The site on the target, a Panacea domain-containing protein of the antitoxin SocA-like kind from Mycoplasmatota, posed a problem of mixed chemistry. Aromatic and aliphatic side chains lay among lysines and arginines, so a binder had to cover greasy surface without stranding charged groups away from water. The starting binder was a helical miniprotein of 65 residues.

Target sequence: MEGINITNFLKYLFAYYYIDTGEREVYRTWVQKILWFTHWKFYRMYQIPFFSENFQSYKYGPISWTVLQTQFFGIESFKNSQYNIDEILDFHQNNLVDEFKNRLKEDFLNDFNEDFGETFDENQIKGDLDLRWSCFVFVFEKLKKFRPKDLINLSHSQKSFKIAAKNPHSKVIFNETILDDEEISILES

Starting binder: MTKEERIETKEEIKQLFRELLGYVVFGRELREIGEEDVGLTKEDIEEMKEKIKRIEELIEELERS

Predicted starting complex, target first:
Amino acid sequence: MEGINITNFLKYLFAYYYIDTGEREVYRTWVQKILWFTHWKFYRMYQIPFFSENFQSYKYGPISWTVLQTQFFGIESFKNSQYNIDEILDFHQNNLVDEFKNRLKEDFLNDFNEDFGETFDENQIKGDLDLRWSCFVFVFEKLKKFRPKDLINLSHSQKSFKIAAKNPHSKVIFNETILDDEEISILES
Amino acid sequence: MTKEERIETKEEIKQLFRELLGYVVFGRELREIGEEDVGLTKEDIEEMKEKIKRIEELIEELERS
Repeated sequence: MEGINITNFLKYLFAYYYIDTGEREVYRTWVQKILWFTHWKFYRMYQIPFFSENFQSYKYGPISWTVLQTQFFGIESFKNSQYNIDEILDFHQNNLVDEFKNRLKEDFLNDFNEDFGETFDENQIKGDLDLRWSCFVFVFEKLKKFRPKDLINLSHSQKSFKIAAKNPHSKVIFNETILDDEEISILES
Repeated sequence: MTKEERIETKEEIKQLFRELLGYVVFGRELREIGEEDVGLTKEDIEEMKEKIKRIEELIEELERS
């Protein structure tokens, strides 16, 4: 199975954040870490990249430069998505959070079918996407109350990050180095 | 300077600019949310100055080649 498009995934992260918290603002630093730990957790579980590109080591932890350059952040990104901000607010205010989260999952399962090669049938693709969604939700729910600073510090302690940070030729965090990272107890499944 | 070396120099310049942008985006954000001990620290400012100086040196190398 191949990785999914990180930029297209952002709209689901922002919508999920908004329906879950009722907050329109989301910190760019926090977003980068949720994406990283989702990618990290998924690769440890399945040895399959969650996203189609690698993260790079940086002073503020693992980062996707693609995400930074696309400027999909917060309320502005939400306005450019297929989801209506007022509709999500209505679901949140009427305690229909789980209903909207289920809608997001279904939209995710249907949206990324084209990210996979021709050798995979629809059932294999949906099964893979279901595992990715479950991993994302798990990581989101476990880490959502942590400060960006805490997540940065956590990522700095990882061997995969340190290897990339010390590499004179590339700051890319290669997926295989994730397998040698120590367990993170809150992210154990 | 070889064609490969010019390409490598230009790629290093690009990376330094991305890193500088990160201080503005992430460092500023951390400072604004009260995490001043990690965002735009005195050390960060010195690192930004060093990266700017490095970019100048790399541009001069391209100019000379």

All structures and binding outcomes here were computed predictions, not measurements. Each mutant was built on and compared with the template, the best design up to that point.

## Mutant 1: positions 18, 35 and 44

The swaps were R to H at position 18, E to D at 35 and D to N at 44. R18 had rested on target W65, E35 had hydrogen-bonded to the target's K149 backbone, and D44 had bonded to target K59 and Y60. With these swaps, predicted engagement was impaired. H18 kept W65, but the shorter D35 lost its hydrogen bond, and neutral N44 traded the K59 salt bridge for a hydrogen bond and released Y60. No single swap could be blamed.

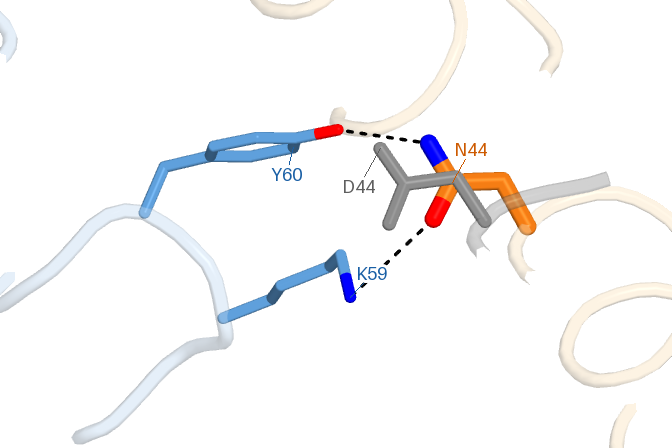
D to N at position 44 beside target K59 and Y60, with the old side chain gray, the new one orange and target residues blue. Only one of the repeated predictions is pictured each time, with dashes for its possible hydrogen bonds; a bond that most other predictions lack is treated as absent in the text.

## Mutant 2: positions 29 and 40

This mutant combined E to D at position 29 with L to A at 40. E29 had hydrogen-bonded to the backbone of target R28 and T29 and to the T29 side chain, while L40 had grazed target Y60. Predicted binding moved downward. D29 kept the backbone bonds but missed the T29 side-chain bond, and A40 made no lasting contact. Shorter reach at either position may have been responsible.

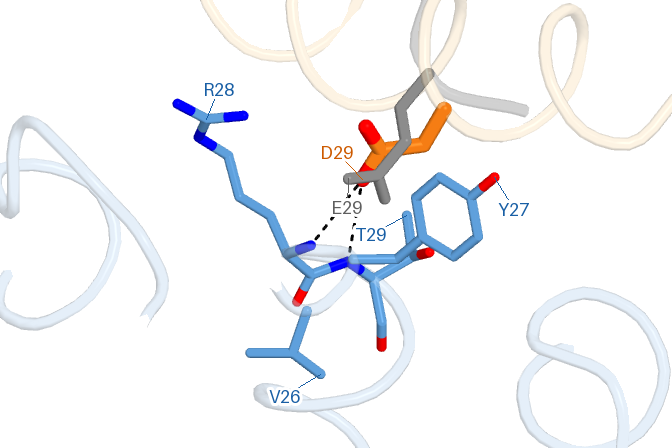
E to D at position 29, with target Y27, R28 and T29.

## Mutant 3: positions 25 and 47

V to A at position 25 came with E to M at 47. V25, in the first helix, had leaned on target R28 and L68; E47, in the second, had paired with target K59. The modelled hold loosened greatly, and no reliable pose emerged. Lost nonpolar bulk, lost charge or both could have been the cause.

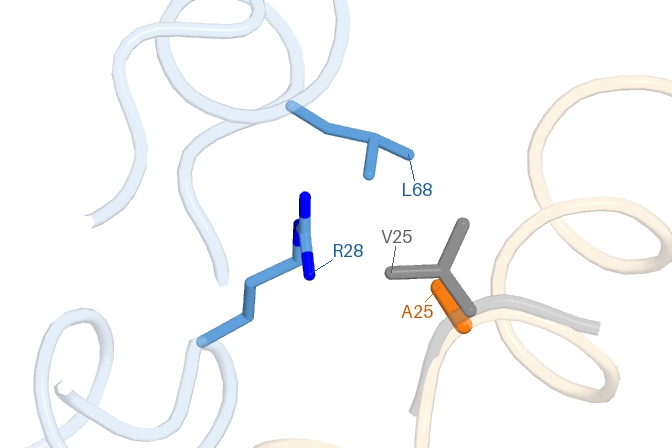
V to A at position 25, overlaid on the earlier design's pose, with target R28 and L68.

## Mutant 4: position 30

The swap was L to E at position 30, where leucine had nestled against target Y60 and I152. Carrying it, the binder was predicted to bind far worse than the template, and its placement was uncertain. A carboxylate probably paid heavily to shed water in this hydrophobic spot.

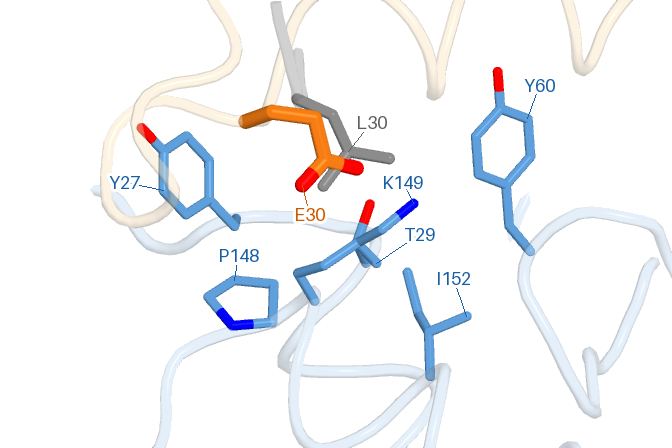
L to E at position 30, with target T29, Y60 and I152.

## Mutant 5: position 22

G to V at position 22 replaced a first-helix glycine that had only brushed target Y58 and Y60. Computationally, this mutant bound more favorably than the template. V22 packed against both tyrosines and target W65, probably filling space that glycine had left empty, although binder E19 and Y23 lost backbone hydrogen bonds to Y58. This became the template.

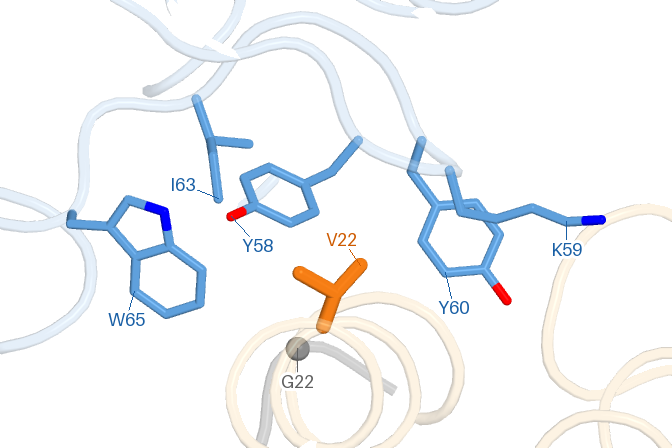
G to V at position 22, with target Y58, Y60 and W65.

## Mutant 6: position 29

E to K at position 29 reversed the charge of the residue bonded to target R28 and T29. The complex was predicted to be far less tight, and no dependable pose was found. Lysine could not accept hydrogen bonds as glutamate had, and its positive charge was probably unwelcome beside R28.

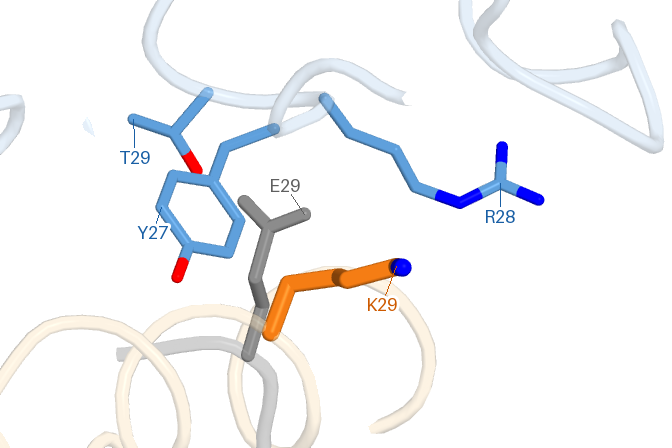
E to K at position 29, with target Y27, R28 and T29.

## Mutant 7: positions 18, 19 and 38

The swaps were R to H at position 18, E to A at 19 and V to D at 38. The old residues had lain against target W65, Y58 and K149, respectively. Together, the swaps weakened predicted engagement. H18 and A19 still met the aromatic residues, but D38 left K149 and binder D37 lost its salt bridge there. A disturbed binder loop was a plausible cause, though not an isolated one.

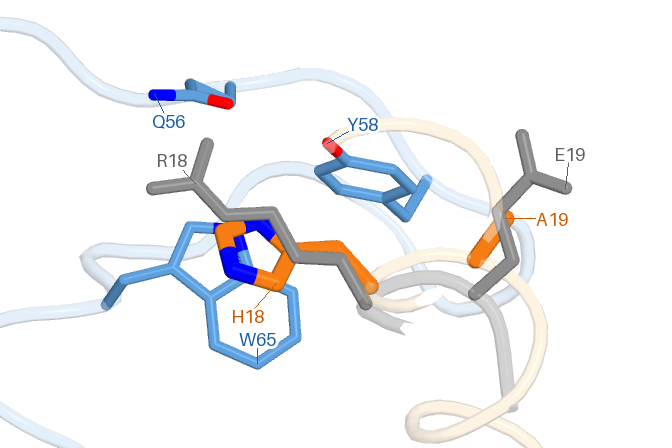
R to H at position 18 and E to A at 19, with target Q56, Y58 and W65.

## Mutant 8: position 44

D to L at position 44 removed the second-helix aspartate's salt bridge to target K59 and hydrogen bond to Y60. Predicted binding showed no real shift. L44 lay against K59, so nonpolar contact may have compensated, or the polar bonds may have been worth little. The template stayed.

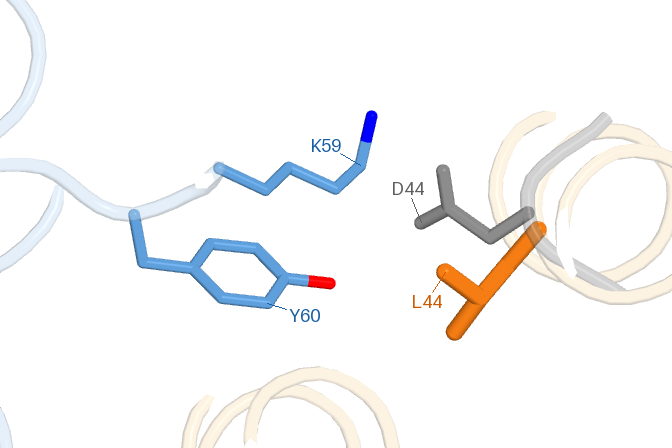
D to L at position 44, with target K59 and Y60.

## Mutant 9: position 44

D to T at position 44 exchanged the same partner of target K59 and Y60 for a small, neutral residue. The modelled hold stayed about the same. T44 scarcely reached Y60, while binder E47 took up a salt bridge with K59. The aspartate appeared dispensable, but the template was kept.

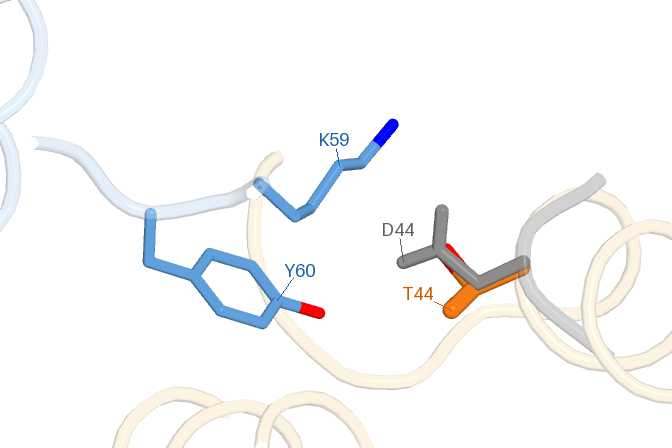
D to T at position 44, with target K59 and Y60.

## Mutant 10: positions 44 and 63

Here D to T at position 44, again removing the bonds to target K59 and Y60, joined E to K at 63, which had no regular target contact. Carrying both, the binder was predicted to bind better than the template. E47 again paired with K59, and binder L30 gained target T29. Because threonine alone had made little difference, the gain pointed to K63 or the combination, yet K63 made no stable contact to explain it. Both swaps were carried forward.

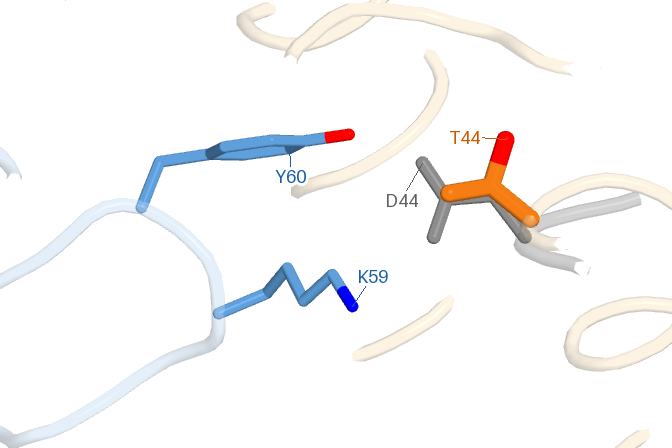
D to T at position 44, with target K59 and Y60.

## Mutant 11: position 19

E to D at position 19 shortened an acid that had rested on target Y58. Computationally, the mutant bound comparably to the template. D19 left Y58 for a salt bridge with target K171, apparently an even trade, and was not kept.

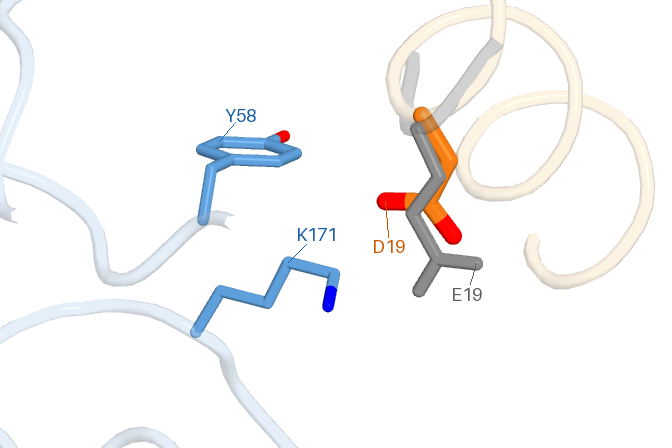
E to D at position 19, with target Y58 and K171.

## Mutant 12: positions 3, 15 and 21

The swaps were K to E at position 3, Q to N at 15 and L to V at 21. K3 had no steady partner, Q15 had hydrogen-bonded to target Y58, and L21 had touched target W65 and L68. The predicted complex was tighter than the template's. E3 stayed free and V21 kept only W65. N15 retained Y58, bonded to the target's P168 backbone and lay against K171, while binder E8 and E11 reached target H169. This wider grip on the target loop may have helped, but credit belonged to the set, which entered the template.

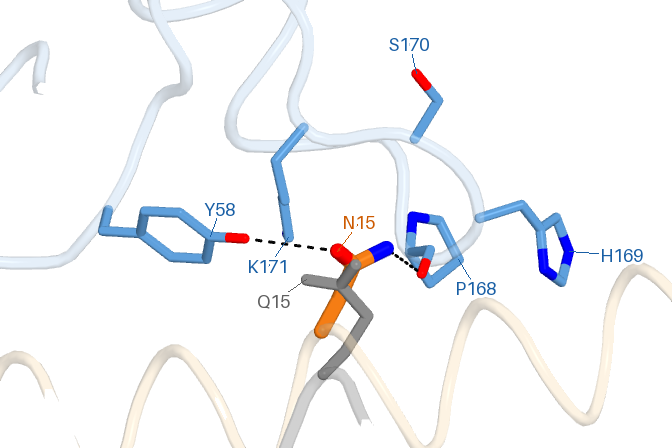
Q to N at position 15, with target Y58, P168, H169 and K171.

## Mutant 13: positions 4, 8 and 41

This mutant carried E to Q at position 4, E to L at 8 and T to S at 41. Of the old residues, only E8 had steadily engaged the target, at H169. With these swaps, predicted engagement was preserved. L8 kept both the packing and the backbone hydrogen bond, which suggested that no acid was needed there. Q4 and S41 stayed clear of the target, and the template was unchanged.

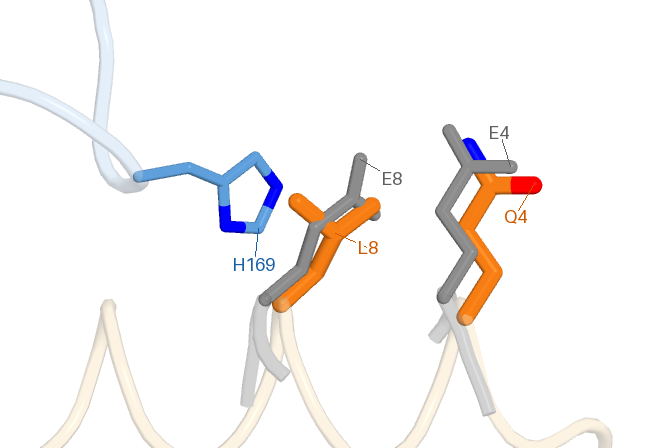
E to L at position 8 and E to Q at 4, with target H169.

## Mutant 14: positions 22, 29 and 35

V to A at position 22 came with E to L at 29 and E to D at 35. V22 had covered target Y58 and Y60, E29 had bonded to target R28 and T29, and E35 to target R147 and K149. Predicted binding fell steeply, leaving no trustworthy pose. Each swap plausibly cost something: bulk at 22, hydrogen bonding at 29, reach at 35.

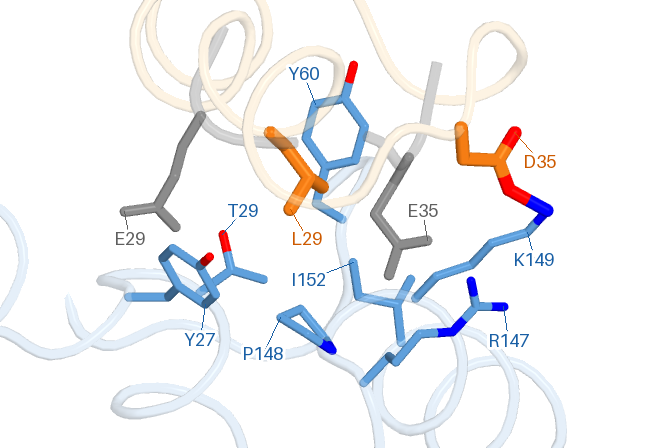
E to L at position 29 and E to D at 35, with target Y27, T29, R147 and K149.

## Mutant 15: position 37

D to P at position 37 replaced a loop residue that had formed a salt bridge with target K149. The modelled hold loosened sharply. P37 found no partner, binder E35 lost its bridge to R147, and V38 let go of Y60 and K149. Beyond removing a charge, the rigid proline probably reshaped the loop.

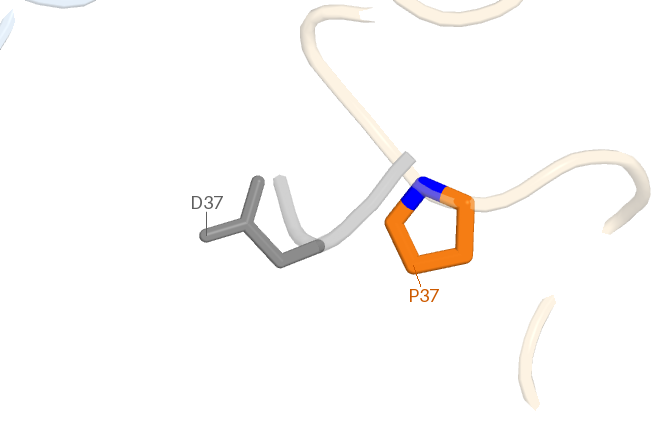
D to P at position 37, with the old binder overlaid on the new pose and no target residue near enough to draw.

## Mutant 16: position 30

L to V at position 30 shortened the side chain that had touched target T29, Y60 and I152. Carrying it, the binder was predicted to bind much worse than the template. V30 reached only T29. Taken with the glutamate mutant, this suggested that the spot needed leucine's length as well as its nonpolar character.

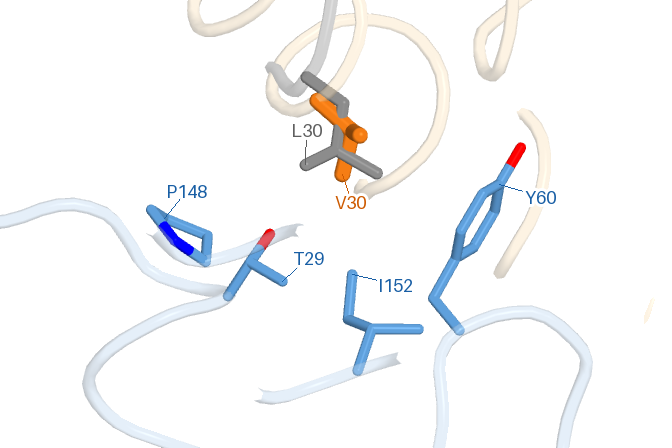
L to V at position 30, with target T29, Y60 and I152.

## Mutant 17: position 12

E to P at position 12 altered a first-helix residue that had rested on target P168. Computationally, this mutant bound far less favorably than the template. P12 lost that contact, and binder E8 and E11 lost target H169. Proline, lacking a backbone NH, probably distorted the helix that presented them.

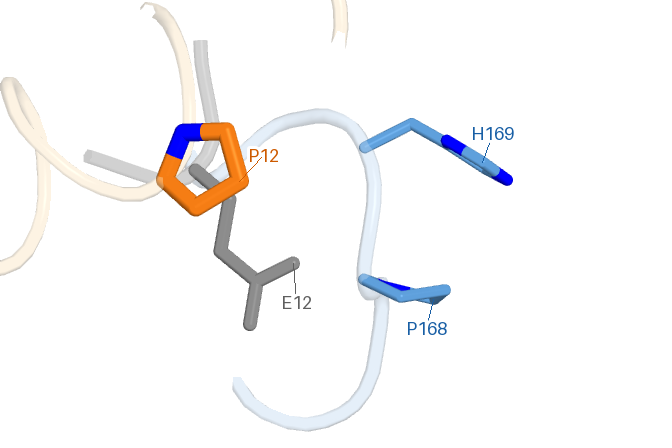
E to P at position 12, with target P168 and H169.

## What the predictions favored

The best design was mutant 12, predicted to bind far better than the start. It carried K to E at position 3, Q to N at 15, L to V at 21, G to V at 22, D to T at 44 and E to K at 63.

Final binder: MTEEERIETKEEIKNLFRELVVYVVFGRELREIGEEDVGLTKETIEEMKEKIKRIEELIEELKRS

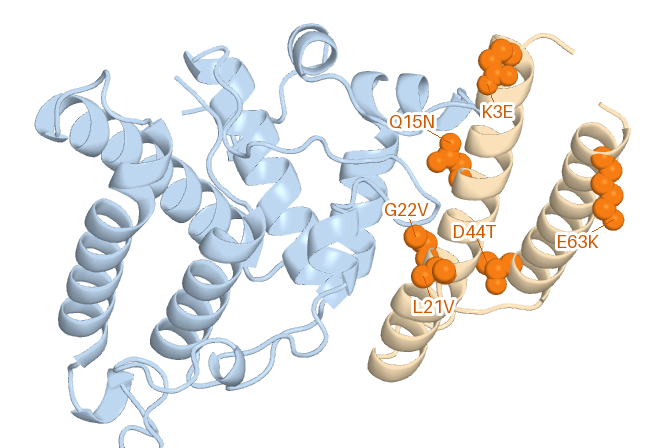
The whole final complex, with the target pale blue, the binder pale orange and side chains that differ from the start as orange spheres.

The predictions favored a nonpolar center on the binder's first helix: valine at 22 against target Y58 and Y60, and leucine at 30 reaching Y60 and I152. Binder F26 lay between them with broad contacts, although it was never varied.

Around that center, they favored glutamate at 29 for target R28 and T29, and an intact acidic loop, with binder E35 and D37 facing target R147 and K149. Binder N15 toward the target's P168 loop and E47 beside target K59 also featured in the best design, though neither was tested alone. Positions 8, 19 and 44 tolerated the alternatives seen in the mutants that matched the template.

The changes to avoid, by these predictions, were a charged or shorter residue at 30, a positive charge at 29, and proline at 12 or 37.